Mutating an antibody against flagellar protein FliT

The target is FliT from Romboutsia lituseburensis DSM 797, possibly one domain of it: MNNCELYKSISVDILNLLESDNLEALEDLMSKREKILKEEEHNKEFKKTLINEGILDIDLNIKDLLSKNIEKVKEEIREHKLSQKASSSYINIVNQKINIFNTKV

The starting binder is an antibody Fv: VH: EVQLVESGGGLVKPGGSLKLSCAASGFNFRTNHFSWVRQTPEKRLEWVATIYLSGISTYYPDSVKGRFTISRDNAKNSLYLQMSSLRSEDTAMYYCAREVLGRKPAEDPFYWGQGTSVTVSS VL: EIVLTQSPALMAASPGEKVTITCSVSLSDGSYTMFWYQQKSETSPKPWIYGASNLASGVPVRFSGSGSGTSYSLTISSMEAEDAATYYCQQKYNGYLTFGGGTKLEIK

Here is the predicted structure of the unmutated complex.
Amino acid sequence: MNNCELYKSISVDILNLLESDNLEALEDLMSKREKILKEEEHNKEFKKTLINEGILDIDLNIKDLLSKNIEKVKEEIREHKLSQKASSSYINIVNQKINIFNTKV
Amino acid sequence: EVQLVESGGGLVKPGGSLKLSCAASGFNFRTNHFSWVRQTPEKRLEWVATIYLSGISTYYPDSVKGRFTISRDNAKNSLYLQMSSLRSEDTAMYYCAREVLGRKPAEDPFYWGQGTSVTVSS
Amino acid sequence: EIVLTQSPALMAASPGEKVTITCSVSLSDGSYTMFWYQQKSETSPKPWIYGASNLASGVPVRFSGSGSGTSYSLTISSMEAEDAATYYCQQKYNGYLTFGGGTKLEIK
Repeated sequence: MNNCELYKSISVDILNLLESDNLEALEDLMSKREKILKEEEHNKEFKKTLINEGILDIDLNIKDLLSKNIEKVKEEIREHKLSQKASSSYINIVNQKINIFNTKV
Repeated sequence: EVQLVESGGGLVKPGGSLKLSCAASGFNFRTNHFSWVRQTPEKRLEWVATIYLSGISTYYPDSVKGRFTISRDNAKNSLYLQMSSLRSEDTAMYYCAREVLGRKPAEDPFYWGQGTSVTVSS
Repeated sequence: EIVLTQSPALMAASPGEKVTITCSVSLSDGSYTMFWYQQKSETSPKPWIYGASNLASGVPVRFSGSGSGTSYSLTISSMEAEDAATYYCQQKYNGYLTFGGGTKLEIK
């Protein structure tokens, strides 16, 4: 497998990791891509071939998925703060509902 | 394992419209590029459209640009071709084609469906 | 615009003969990829050769591909009856695909 095929294959593996929320191997895969870029740093045909095979679109999708994962983490942090506040309000509402239900019985 | 099943072909009058579908299974749809390719009654193969995995990068030959739109729905594992302003020269068998991106060494780079027939006639 | 010209458009070969089909490309910058397809009657085209010289899955070793730049060929070292088919070359440049006109190969 030549370095262009390998770079594309690793890039698809990164996409699969980001889609599954399994980020544990992400640094390793990114390091493997960087190693290939270093090996081919003086090869202008390598970069041209990758571009002609759609690597820019793949990277765009990686960037989009990374942004979505970051927003998901931000939302989880925000929901954690809201959940703590909502838990107190929820307990009060549940207690009020229980009292209303028992009064009607 | 890998399946690409085209549908939506038929007989249509010149100037009419059709929407073709390609249902995919047996692989991760989201990490693939797709193309539509047609075969004329004279057996010439003609490329019609390409869509990349982002759904943003799309490509068309001048012969269909402005009349045909390729799209994908990753949630439904489906590829589409919206055709409008149809002409008699659009009469063909239409194939969807998968381009494998994360290809293993023994894997083929393209997979084709069985095709759906489009006839544009008065 | 890239144009692929296949030659010959039609040919016949006896069992055991060597067959060569050519595909000429109007433009090349060294980054384009070349594919060959085999199509038999009433079926979709099947990948046959990719990257100019790599055989697709299940393709007999009597087939070979070669070429670079603007000149490519598909060779059958010894013709067999099952090789009768139409062969198409294809070039890919970014999202653009271009097909040759086809070569119909018949068995004598």

The site is largely helical, with target residues Glu5 to Glu19 in one stretch and Glu45 to Asn61 in another. Heavy CDR-H1 meets the first, CDR-H2 mainly the second, and CDR-H3 both, while the light chain lies against Lys48 and Asn52. Numbering is sequential along each chain, and antibody residues are marked heavy or light. All structures and binding effects here are computed, and none is an experimental finding. Each candidate is made from the running best and compared with it.

What does heavy Y52W/I56K with light G30S do? Prediction: a gain, and this becomes the running best. In CDR-H2, heavy Trp52 lays a larger ring against target Gly54 and Asp57, while heavy Lys56, like the isoleucine, only grazes Leu60. In CDR-L1, light Ser30 adds a hydrogen bond to target Glu45. Their individual shares are unknown.

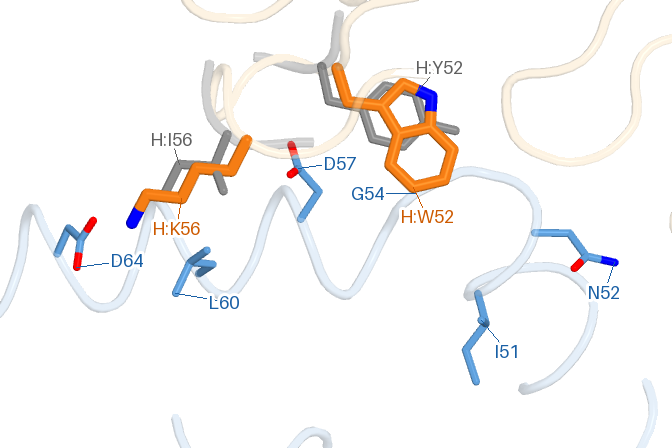
Heavy Y52W/I56K near target Gly54, Asp57 and Leu60, with old side chains gray, new ones orange and target residues blue. These views use one predicted model apiece and draw its polar contacts as dashes; a bond that most other predictions lack is treated as absent in the text.

Does heavy K56H matter? Prediction: it is neutral, and the lysine stays. Histidine gives up the faint touch on target Leu60, which apparently contributes little.

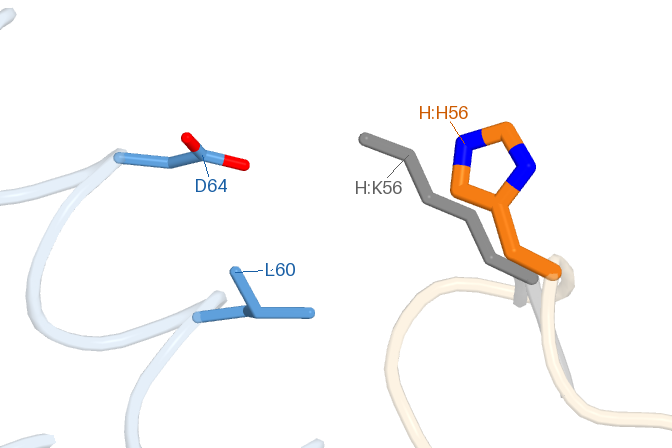
Heavy K56H beside target Leu60 and Asp64.

How does heavy T31N/W52R fare? Prediction: it ranks far lower, with no reliable pose. Heavy Thr31 in CDR-H1 rested on target Val12 and Leu15, and heavy Trp52 on Gly54 and Asp57. More polar replacements may suit this packing poorly.

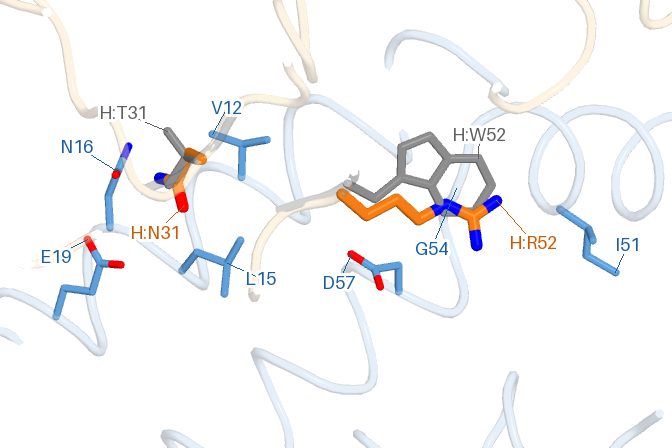
Heavy T31N/W52R with target Val12, Leu15, Gly54 and Asp57, the two designs overlaid.

What about heavy L53F/S57A/G102M? Prediction: a large loss, and the model cannot place the antibody with confidence. Heavy Leu53 lay against target Asp57 and Ile58, heavy Ser57 hydrogen-bonded to Asp57, and heavy Gly102 in CDR-H3 skimmed Lys8, Ser9 and Val12. Added bulk or the missing hydroxyl could be responsible.

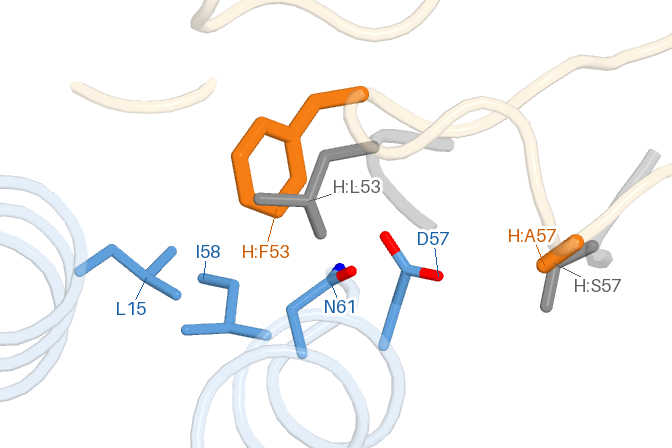
Heavy L53F/S57A near target Leu15, Asp57, Ile58 and Asn61.

Where does light K92V/N94I, in CDR-L3, rank? Prediction: lower. Light Ile94 keeps the backbone hydrogen bond and packing with target Asn52, while light Val92 loses the lysine's slight contact with Glu53. Removing a positive charge near that acid may hurt, but the contacts explain little.

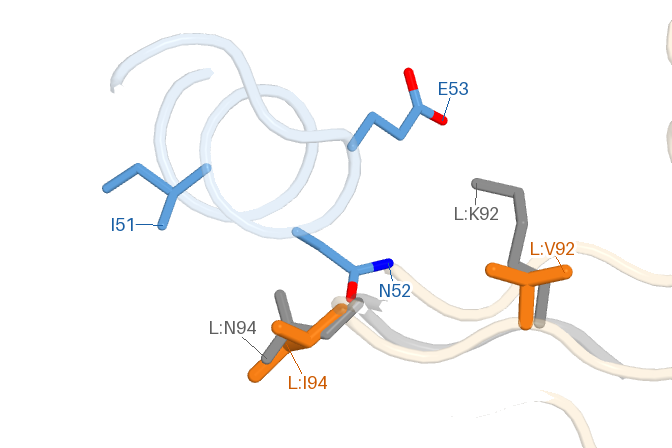
Light K92V/N94I beside target Ile51, Asn52 and Glu53.

What follows from heavy S54R? Prediction: essentially no change, so the serine stays. Arginine trades the hydrogen bonds to target Asp57 for packing on Leu60, and heavy Arg30 leaves Glu19. The new packing may offset these losses.

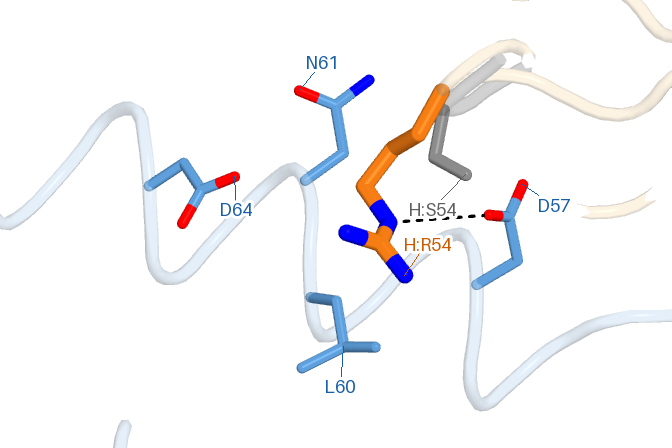
Heavy S54R among target Asp57, Leu60, Asn61 and Asp64.

What if heavy W52Y and light S30G restore two starting residues? Prediction: affinity falls. Tyrosine still covers target Gly54 and Asp57, but light Gly30 loses the hydrogen bond to Glu45 and light Ser31 loses its bond to Asn52, although heavy Arg30 gains a salt bridge to Glu19. Heavy Trp52, light Ser30 or both therefore seem to matter, and both stay.

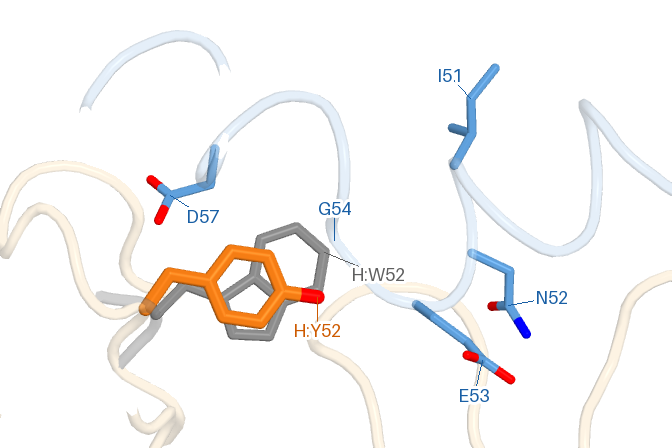
Heavy W52Y near target Gly54 and Asp57.

How does heavy H33F, in CDR-H1, compare? Prediction: it is beneficial and is carried forward. Histidine only brushed target Glu53, Gly54 and Asp57, whereas phenylalanine packs against Gly54 and Ile58. Glycine has no side chain, so it probably leaves room for a flat, nonpolar ring to settle beside the isoleucine.

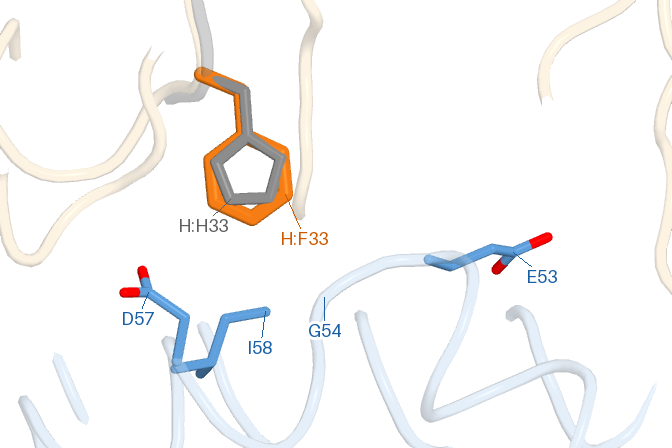
Heavy H33F with target Glu53, Gly54, Asp57 and Ile58.

What comes of heavy A106G/P109R, in CDR-H3? Prediction: it ranks higher and becomes the running best. Neither old residue held a steady contact, nor does heavy Gly106. Heavy Arg109 forms salt bridges to target Glu5 and Glu53, and light Lys92 gains a hydrogen bond to the Asn52 backbone. These plausibly outweigh two new like-charge approaches, heavy Arg109 to target Lys8 and heavy Glu99 to target Glu53, though the glycine may also help.

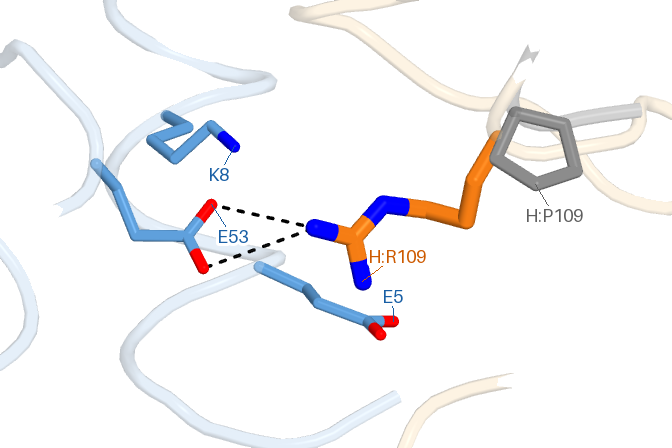
Heavy P109R among target Glu5, Lys8 and Glu53.

What happens with heavy F33R/W52N and light N94Q? Prediction: affinity falls sharply, and the pose shifts. Heavy Arg33 makes a salt bridge to target Asp57, but both rings over Gly54 are gone, and heavy Asn52 scarcely reaches Leu60. Light Gln94 rests on Ile51 in place of the backbone bond to target Asn52. New charge pairs apparently cannot replace what is lost.

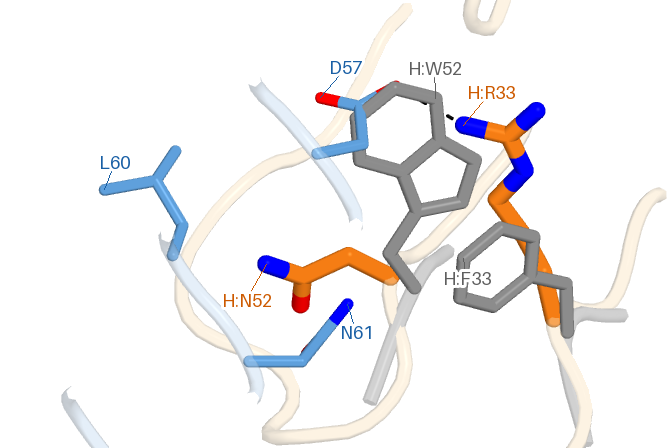
Heavy F33R/W52N with target Asp57, Leu60 and Asn61, the two designs overlaid.

And heavy T31Y/G102V with light Y50R? Prediction: a loss. Heavy Tyr31 extends from target Leu15 to Val12, Asn16 and Glu19, and heavy Val102 presses on Ser9 and Val12. However, heavy Asn28 loses its hydrogen bonds to Asn16 and Glu19, and the light framework mutation removes a faint contact with Glu5. The larger heavy-chain residues may displace useful neighbors.

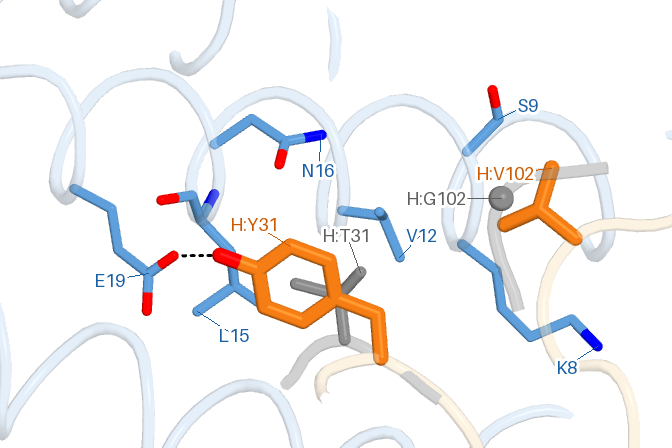
Heavy T31Y/G102V along target Ser9, Val12, Leu15, Asn16 and Glu19.

What is the effect of heavy R103H with light N94K? Prediction: it is strongly deleterious, leaving no dependable pose. Heavy Arg103 in CDR-H3 formed a salt bridge with target Glu5, which a shorter, mostly uncharged histidine is unlikely to reproduce. Light Asn94 bonded to the target Asn52 backbone, so either mutation could be at fault.

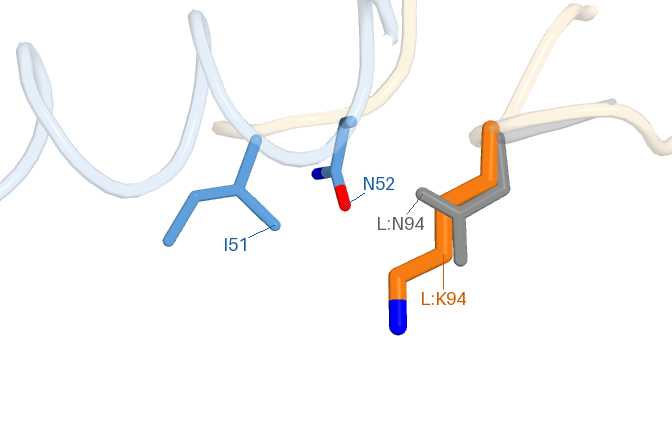
Light N94K beside target Ile51 and Asn52, the two designs overlaid.

How does heavy F33L do? Prediction: a large loss. Leucine makes no steady contact where phenylalanine covered target Gly54 and Ile58. Heavy Leu53 also leaves Asn61, and heavy Ser57 loses its bond to Asp57. Being hydrophobic seems insufficient here without the ring's reach and shape.

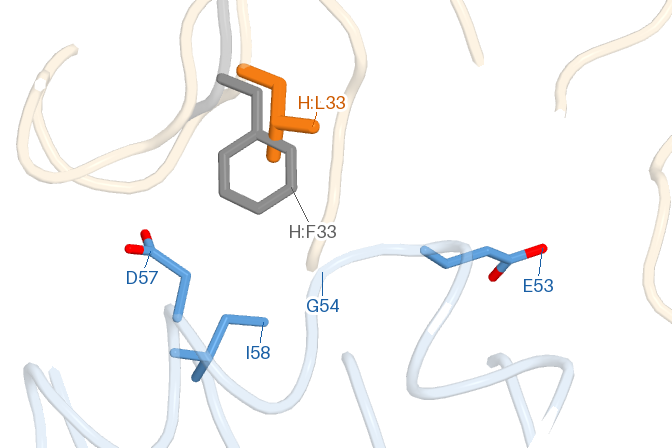
Heavy F33L with target Glu53, Gly54, Asp57 and Ile58.

Where does heavy L53R/S54G land? Prediction: far lower, in a shifted pose. Heavy Arg53 abandons target Asp57, Ile58 and Asn61 for Leu15 and Asn16, while heavy Gly54 bonds through its backbone to Lys68 instead of Asp57. Heavy Asn28 loses its hydrogen bonds too. Since heavy Ser54 was replaceable earlier, losing the leucine is the likelier cause, though glycine was never tried alone.

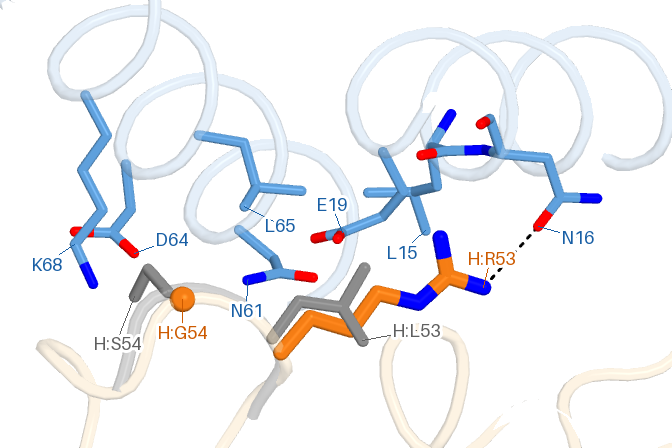
Heavy L53R/S54G with target Leu15, Asn16, Asn61 and Lys68, the two designs overlaid.

What does one methyl group, heavy G102A, change? Prediction: affinity falls. Alanine packs on target Ser9 and Val12, which glycine only skimmed, but heavy Lys104 loses a salt bridge to Asp13. The loop may need glycine's small size or flexibility, consistent with the losses in the methionine and valine candidates.

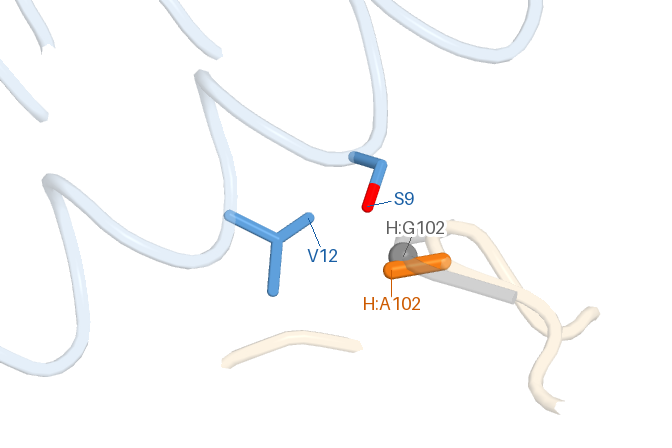
Heavy G102A beside target Ser9 and Val12.

How about heavy R103Y with light N94R? Prediction: it ranks much lower and adopts a different pose. Heavy Tyr103 contacts target Glu53 in place of the salt bridge to Glu5, and light Arg94 leaves Asn52 to pair with Asp64. The original contacts may help position the antibody, but their roles cannot be separated.

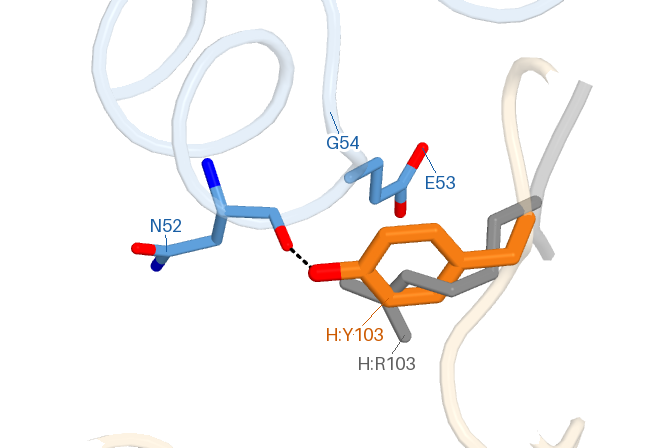
Heavy R103Y with target Asn52, Glu53 and Gly54, the two designs overlaid.

What results from heavy T31S/L53F with light S31Y? Prediction: a steep loss, with the pose left uncertain. Heavy Thr31 packed against target Leu15, heavy Leu53 against Ile58 and Asn61, and light Ser31 against Lys48 and Thr49 while hydrogen-bonding to Asn52. The two new rings may crowd these spots, and serine offers less surface than threonine.

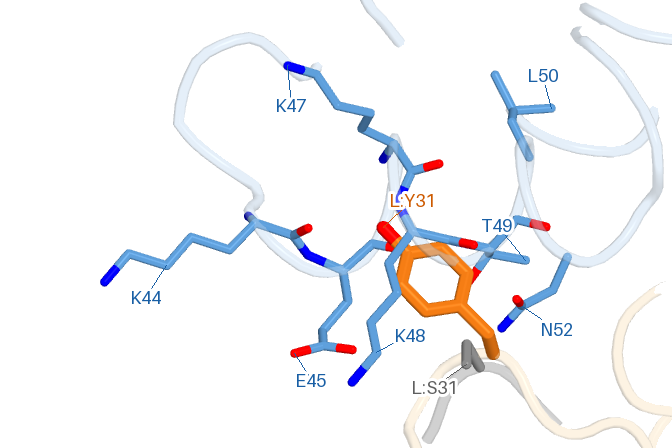
Light S31Y near target Lys48, Thr49 and Asn52, the two designs overlaid.

The overall best carries heavy H33F/Y52W/I56K/A106G/P109R and light G30S. It ranks far higher than the start, with a confidently predicted interface: VH: EVQLVESGGGLVKPGGSLKLSCAASGFNFRTNFFSWVRQTPEKRLEWVATIWLSGKSTYYPDSVKGRFTISRDNAKNSLYLQMSSLRSEDTAMYYCAREVLGRKPGEDRFYWGQGTSVTVSS VL: EIVLTQSPALMAASPGEKVTITCSVSLSDSSYTMFWYQQKSETSPKPWIYGASNLASGVPVRFSGSGSGTSYSLTISSMEAEDAATYYCQQKYNGYLTFGGGTKLEIK

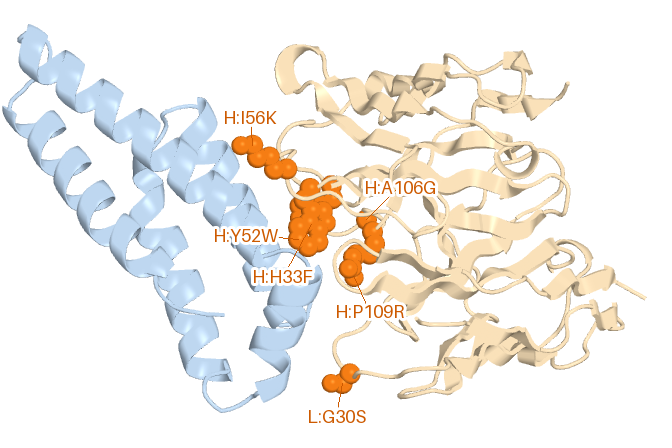
The final complex, with target pale blue, binder pale orange and mutated side chains as orange spheres.

For this target, the predictions favor a nonpolar center over Gly54 and Ile58, built from heavy Phe33 and Trp52 with heavy Leu53 and Leu101 alongside. The phenylalanine has the clearest support, outranking both histidine and leucine. Around that center they favor positive side chains facing acids: heavy Arg103 at Glu5, heavy Arg109 at Glu5 and Glu53, and heavy Lys104 at Asp13.

Small polar residues complete the modelled interface. Heavy Asn28 bonds to Asn16 and Glu19, heavy Thr31 rests on Leu15, and heavy Ser54 and Ser57 bond to Asp57. Light Ser30 reaches Glu45, while light Ser31, Lys92, Tyr93 and Asn94 surround Asn52. Heavy positions 54 and 56 each tolerate the one further substitution tried alone.

The predictions argue against any side chain at heavy Gly102. Less certainly, because these mutations came in groups, they disfavor charge at heavy positions 33, 52 and 53, a ring at heavy 53, and replacing heavy Thr31, heavy Arg103 or light Asn94. New contacts tend to bring no predicted gain when they displace existing ones.